# Tuning a minibinder against a putative pterin-4-alpha-carbinolamine dehydratase

The target, a putative pterin-4-alpha-carbinolamine dehydratase from Burkholderiales: MEGERAYTDSEIEVQLSELAGWSFRHGAIERTYAFRDYHDTIAFVNALAWMVHSEDHHPDLQVGYNRCAVRWNTHSVGGVSENDFVCAAKSDAVFARALG

The starting design, a 93-residue minibinder: SEELRARVEAVIAALRELLAEILGVEDPEDIEATVYPNANGDHVIILLVYHSEDTEAVMLYRMPVEEDEDSEQEIHLVIKVNGEEVLRETIRR

The site on the target spans a loop (Arg5, Tyr7, Thr8), a glutamate-rich helical stretch from Ser10 to Glu18, and another helical stretch from Glu82 to Ala93. The binder faces it mainly with beta strands. All structures and binding changes here are computed predictions, unconfirmed by measurement.

Each trial makes replacements in the binder and is compared with the working design, the best so far.

## Trial 1: A39R and E56K

The binder's loop residue Ala39 rests on target Ala89. Glu56, in strand 3, hydrogen-bonds to target Thr8 and Ser10 and lies near the like-charged Glu11. If A39R and E56K were the only differences from the working design, would predicted binding remain the same?

Prediction: No, it would decrease sharply. The model cannot place this variant reliably. Lysine might seem to suit Glu11, but it cannot accept hydrogen bonds as glutamate does, and arginine may crowd the loop. Either replacement could be responsible, and neither is kept.

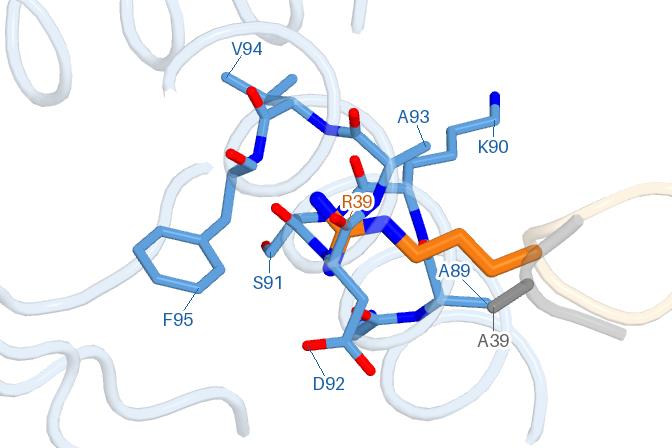
A39R near target Ala89 and Asp92, with the variant laid onto the earlier design's pose; old side chains are gray, new ones orange and target residues blue. Only one of the repeated predictions is pictured each time, with dashes for its possible hydrogen bonds; the text follows the consensus of the predictions, so the two can differ.

## Trial 2: Y36H

Binder Tyr36, in strand 1, hydrogen-bonds to target Gln15 and packs against it, Phe85 and Val86. Determine whether predicted binding rises after Y36H.

Prediction: No, it falls, and Tyr36 stays. No dependable pose emerges. Histidine may be too short to reach Gln15 while also covering the nonpolar patch beside it.

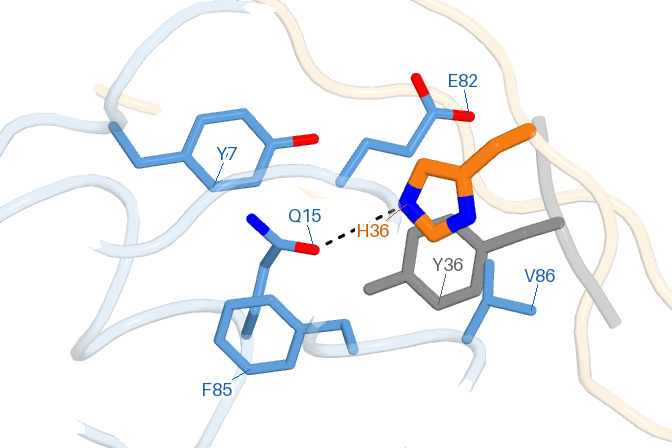
Y36H with target Gln15, Phe85 and Val86.

## Trial 3: A33K

Binder Ala33, in strand 1, only grazes target Glu2. Would one anticipate the A33K variant to bind less well than the working design?

Prediction: No, comparable binding is anticipated. Despite its opposite charge, the lysine forms no lasting contact with Glu2 or any other target residue. Ala33 stays.

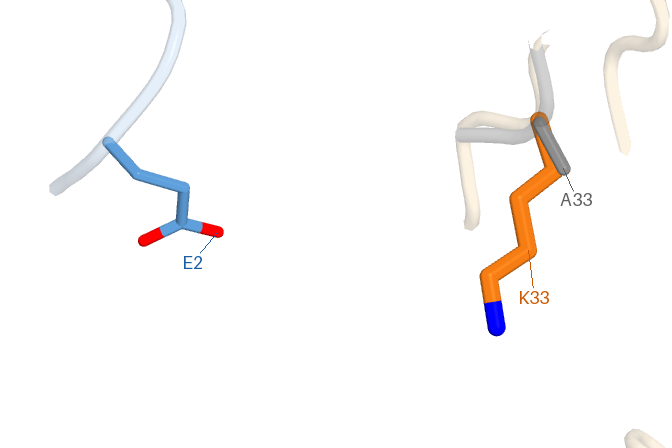
A33K with target Glu2.

## Trial 4: I22L

Ile22, in the binder's first helix, has no persistent contact with the target. Is the I22L variant predicted to bind more tightly than the working design?

Prediction: Yes, it binds more tightly in the model, and I22L is carried forward. Leucine makes no steady target contact either, so the contacts do not explain the gain. It may simply suit the binder's own helix better.

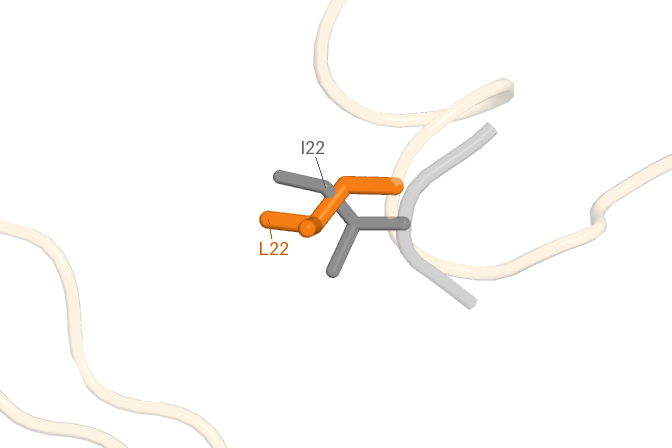
I22L, with no target residue close enough to be drawn.

## Trial 5: R62N

Binder Arg62, in strand 3, lies against target Glu18 and forms a salt bridge with it. If R62N were the only difference, would predicted binding remain the same?

Prediction: No, it would increase, and R62N joins the working design. Asn62 still packs against Glu18 and now hydrogen-bonds to it. A compact polar side chain may make this contact at less cost in lost flexibility than a long arginine.

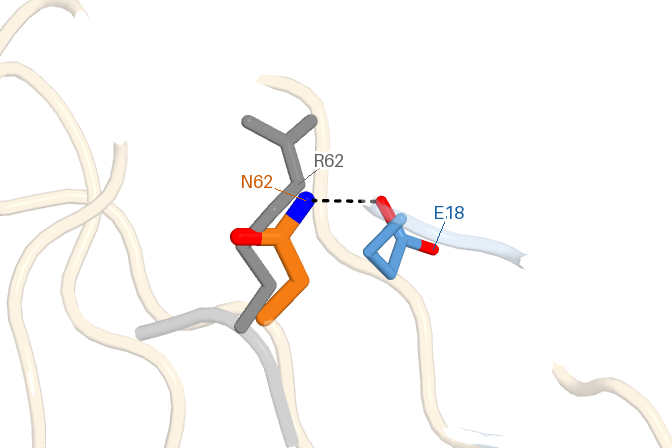
R62N with target Glu18.

## Trial 6: A39Y

In the current working design, the binder's loop residue Ala39 touches target Asp92. Determine whether predicted binding rises after A39Y.

Prediction: No, it stays flat, so Ala39 remains. The tyrosine spreads across target Ala89, Asp92 and Ala93. There appears to be room for a ring here, but covering more of this surface brings no evident benefit.

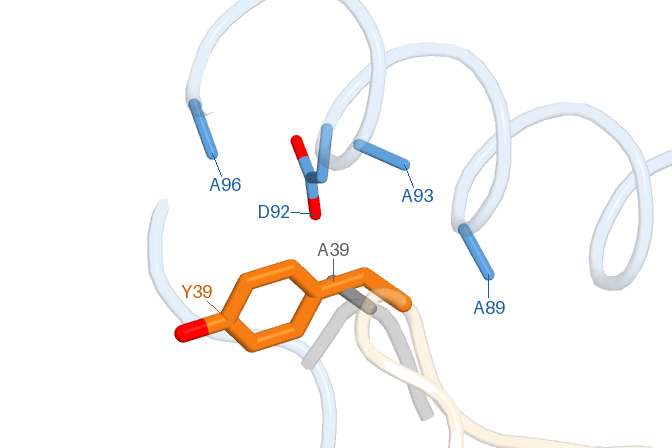
A39Y with target Ala89, Asp92 and Ala93.

## Trial 7: E32Q and V49L

Binder Glu32, in strand 1, forms a salt bridge with target Arg5, while Val49, in strand 2, packs against target Glu11. Would one anticipate the variant with E32Q and V49L to bind less well?

Prediction: No, comparable binding is anticipated, and neither replacement is kept. Gln32 gives up the salt bridge and only brushes target Glu2. Leu49 reaches target Tyr7 as well as Glu11, while binder Val58 loses touch with Ser10. The changes may offset each other, or each may matter little.

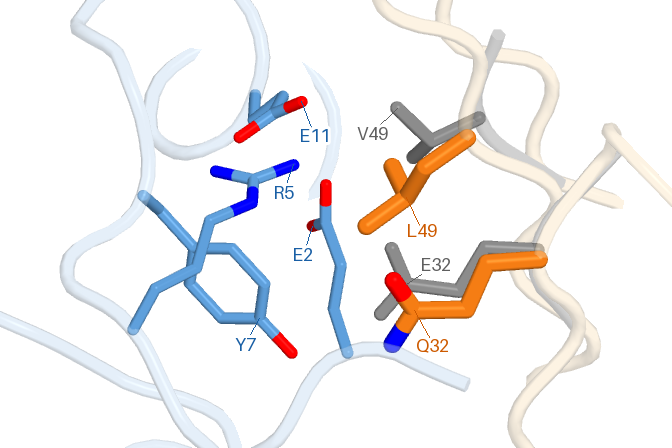
E32Q and V49L with target Glu2, Arg5, Tyr7 and Glu11.

## Trial 8: Y36R and H43K

Binder Tyr36 hydrogen-bonds to target Gln15 and lies against Phe85 and Val86. His43, in strand 2, has no regular target contact. Is the variant with Y36R and H43K predicted to bind more tightly?

Prediction: Yes, tighter binding is computed, and both replacements are carried forward. Arg36 keeps the Gln15 hydrogen bond and the Phe85 contact, though not Val86, and Lys43 makes no steady target contact. Arginine's long reach and flat tip may let it stand in for tyrosine, and added positive charge may suit this acidic site. The credit cannot be divided between the replacements.

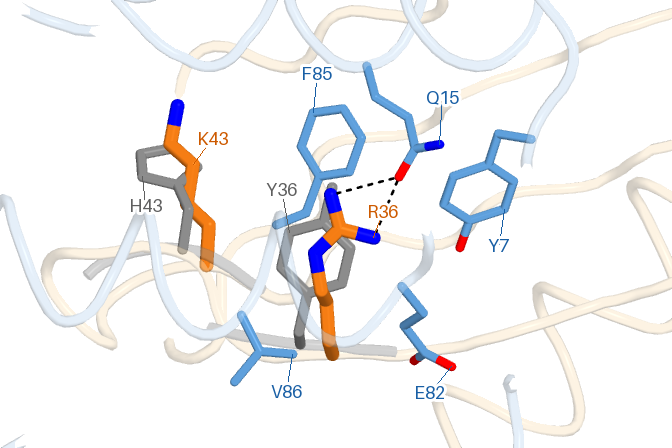
Y36R and H43K, with target Gln15, Glu82, Phe85 and Val86.

## Trial 9: K80Y

Binder Lys80, in strand 4, hydrogen-bonds to target Ser10. If K80Y were the only difference, would predicted binding remain the same?

Prediction: No, it would decrease greatly, so Lys80 stays. Tyrosine leaves Ser10 and packs against target Val14. Elsewhere, binder Asn62 stops packing on Glu18, and binder Arg88 loses its salt bridge with Glu13. The ring probably shifts the sheet on the target helix, and losing a positive charge may add to the cost.

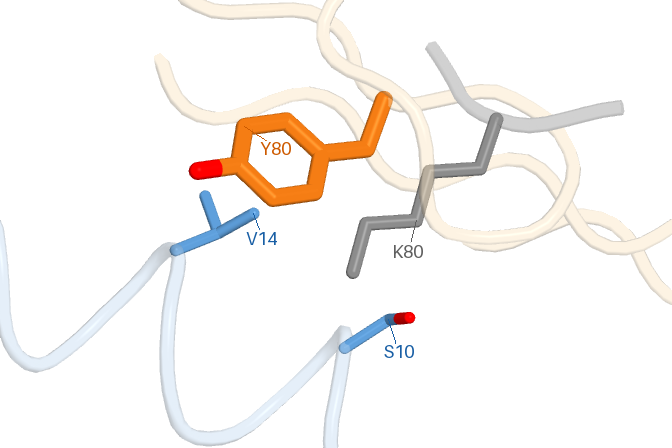
K80Y with target Ser10 and Val14, the old binder laid onto the new pose.

## Trial 10: L47T and E56D

Binder Leu47, in strand 2, packs against target Tyr7 and Gln15. Glu56 hydrogen-bonds to target Thr8 and Ser10. Determine whether predicted binding rises after L47T and E56D.

Prediction: No, it falls, and both replacements are dropped. Thr47 hydrogen-bonds to Gln15 but loses Tyr7, and Asp56 hardly reaches Thr8. Binder Lys80 gains a salt bridge with Glu13, among other new contacts, but binder His51 loses its hydrogen bond to Glu11 and Val78 leaves Val14. Both new side chains may be too short, though this trial cannot separate their effects.

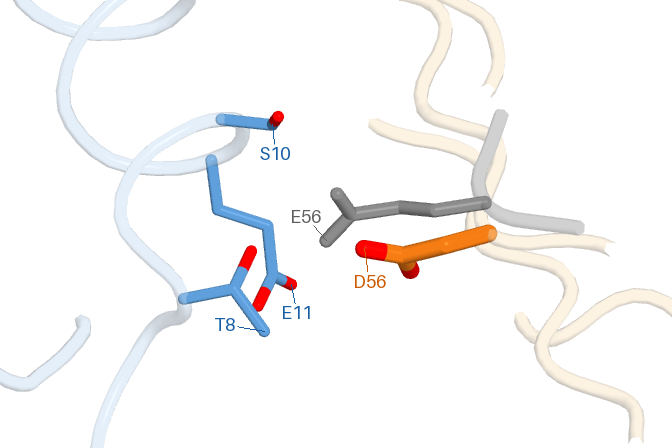
E56D with target Thr8, Ser10 and Glu11.

## Trial 11: L60V

Binder Leu60, in strand 3, packs against target Val14, Gln15 and Glu18. Would one anticipate the L60V variant to bind less well?

Prediction: Yes, weaker binding is anticipated, and Leu60 stays. Valine still meets Val14 and Gln15 but no longer reaches Glu18. Although valine generally suits strands, leucine's extra length seems to fill this space better.

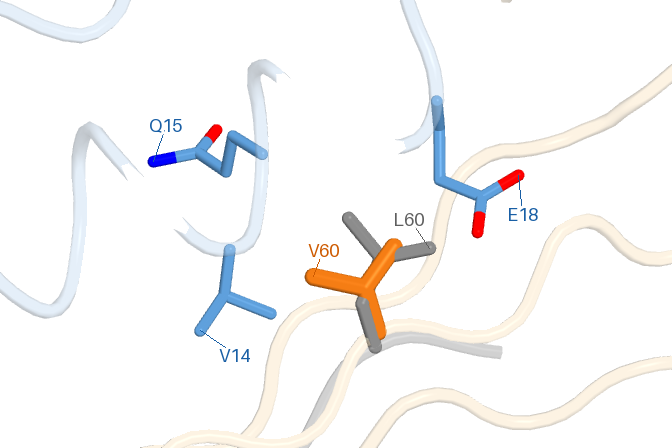
L60V with target Val14, Gln15 and Glu18.

## Trial 12: H76R

Binder His76, in strand 4, hydrogen-bonds to and packs against target Glu18. Is the H76R variant predicted to bind more tightly?

Prediction: Yes, it binds more tightly in the model, and H76R enters the working design. Arg76 hydrogen-bonds to and lies against target Ser17 instead, while binder Ile45 now packs on Glu18. The longer side chain seems to extend the interface without leaving Glu18 uncovered, and its charge may complement the acidic helix.

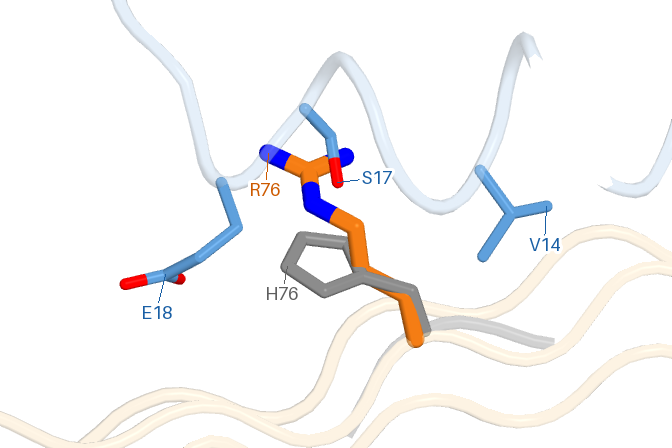
H76R with target Val14, Ser17 and Glu18.

## Trial 13: L47K

Binder Leu47 sits against target Tyr7 and Gln15. If L47K were the only difference, would predicted binding remain the same?

Prediction: No, it would decrease steeply, so Leu47 stays. Lysine forms a salt bridge with target Glu11, hydrogen-bonds to Tyr7 and still touches Gln15, but it comes near the like-charged Arg5. Binder Arg36 loses Phe85, and binder His51 loses its hydrogen bond to Glu11. The new polar contacts probably cannot repay the cost of putting a charge where nonpolar packing fits.

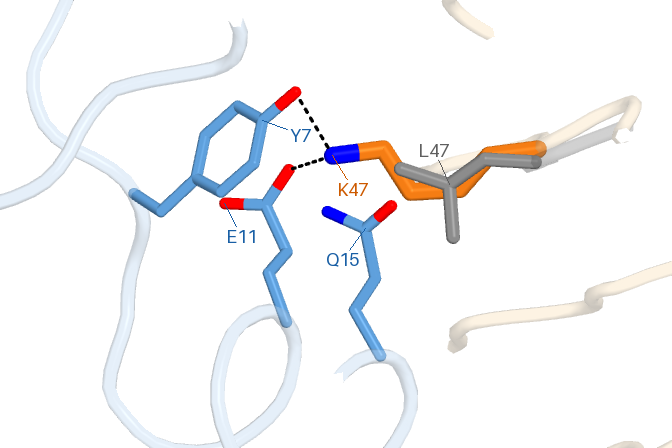
L47K with target Tyr7, Glu11 and Gln15.

## Trial 14: E56D

Binder Glu56 hydrogen-bonds to target Thr8 and Ser10, close to Glu11. Determine whether predicted binding rises after E56D alone.

Prediction: No, it falls a long way, and Glu56 stays. Aspartate makes only glancing contact with Thr8. Binder Lys80 trades its Ser10 hydrogen bond for packing on Val14, and binder Arg76 loses Ser17. The charge is unchanged, so reach is the likely cause: glutamate's extra methylene lets it anchor the start of the target helix.

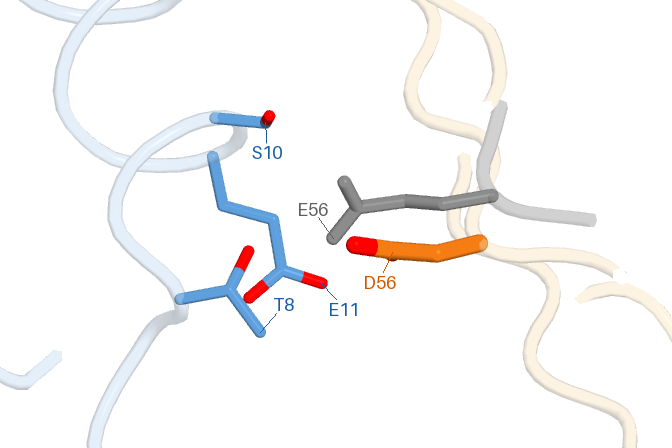
E56D alone, with target Thr8, Ser10 and Glu11.

## Trial 15: R36K

Binder Arg36 hydrogen-bonds to target Gln15 and packs against Phe85. Would one anticipate the R36K variant to bind less well?

Prediction: Yes, weaker binding is anticipated, and Arg36 stays. Lysine keeps the Gln15 hydrogen bond and gains a salt bridge with target Glu82, but loses Phe85. Together with the histidine result, this suggests that the position wants both length and a flat surface, which tyrosine and arginine share.

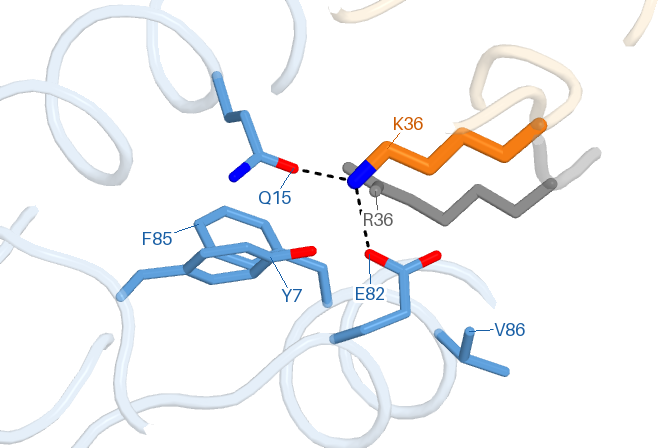
R36K with target Gln15, Glu82 and Phe85.

## Trial 16: N62Y

Binder Asn62 hydrogen-bonds to and rests against target Glu18. Is the N62Y variant predicted to bind more tightly?

Prediction: No; computed binding is much weaker, and Asn62 stays. With no trustworthy pose, the new contacts are unknown. Asparagine has now outperformed both arginine and tyrosine, which suggests that bulk is unwelcome here.

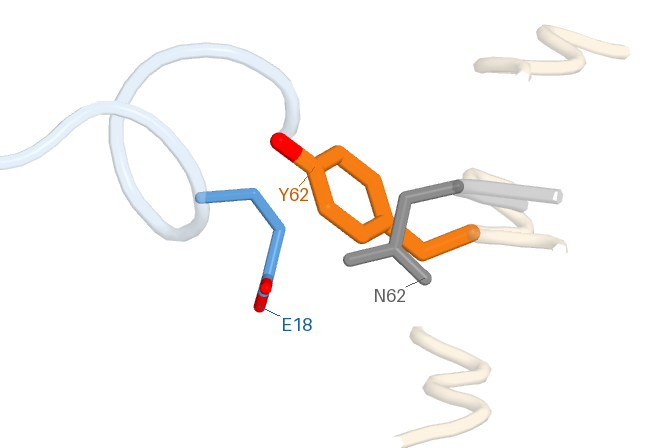
N62Y with target Glu18.

## What this target wants from a binder

The best design carries I22L, Y36R, H43K, R62N and H76R. It is predicted to bind far better than the starting design, with a confidently modelled interface.

Its sequence: SEELRARVEAVIAALRELLAELLGVEDPEDIEATVRPNANGDKVIILLVYHSEDTEAVMLYNMPVEEDEDSEQEIRLVIKVNGEEVLRETIRR

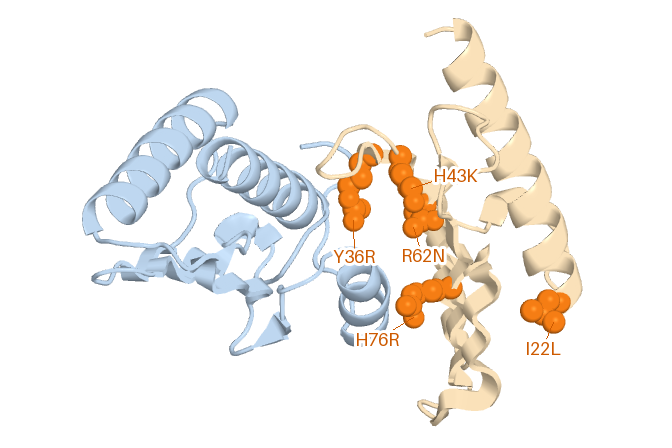
The whole final complex, with the target pale blue, the binder pale orange and side chains that differ from the start as orange spheres.

The predictions favor a sheet that lays nonpolar side chains along the target helix from Ser10 to Glu18. Binder Leu47 covers target Tyr7 and Gln15, and Leu60 spans Val14, Gln15 and Glu18, with Ile45, Val49, Val58 and Val78 packing alongside.

Around that core, the predictions favor polar side chains of the right length. On the binder, these are glutamate at 56 for target Thr8 and Ser10, lysine at 80 for Ser10, arginine at 76 for Ser17 and a compact asparagine at 62 for Glu18. Position 36 appears to need a long, flat-ended side chain that joins Gln15 to Phe85. Leu22 also helps in the model, without steady target contact, while A33K and A39Y make little difference.

The predictions argue against shortening binder positions 56 or 60, placing a charge at 47, or putting tyrosine at 62 or 80. They also caution against chasing salt bridges on this acidic surface: lysines at 36 and 47 each gain one while predicted binding falls, and position 62 does better after giving one up.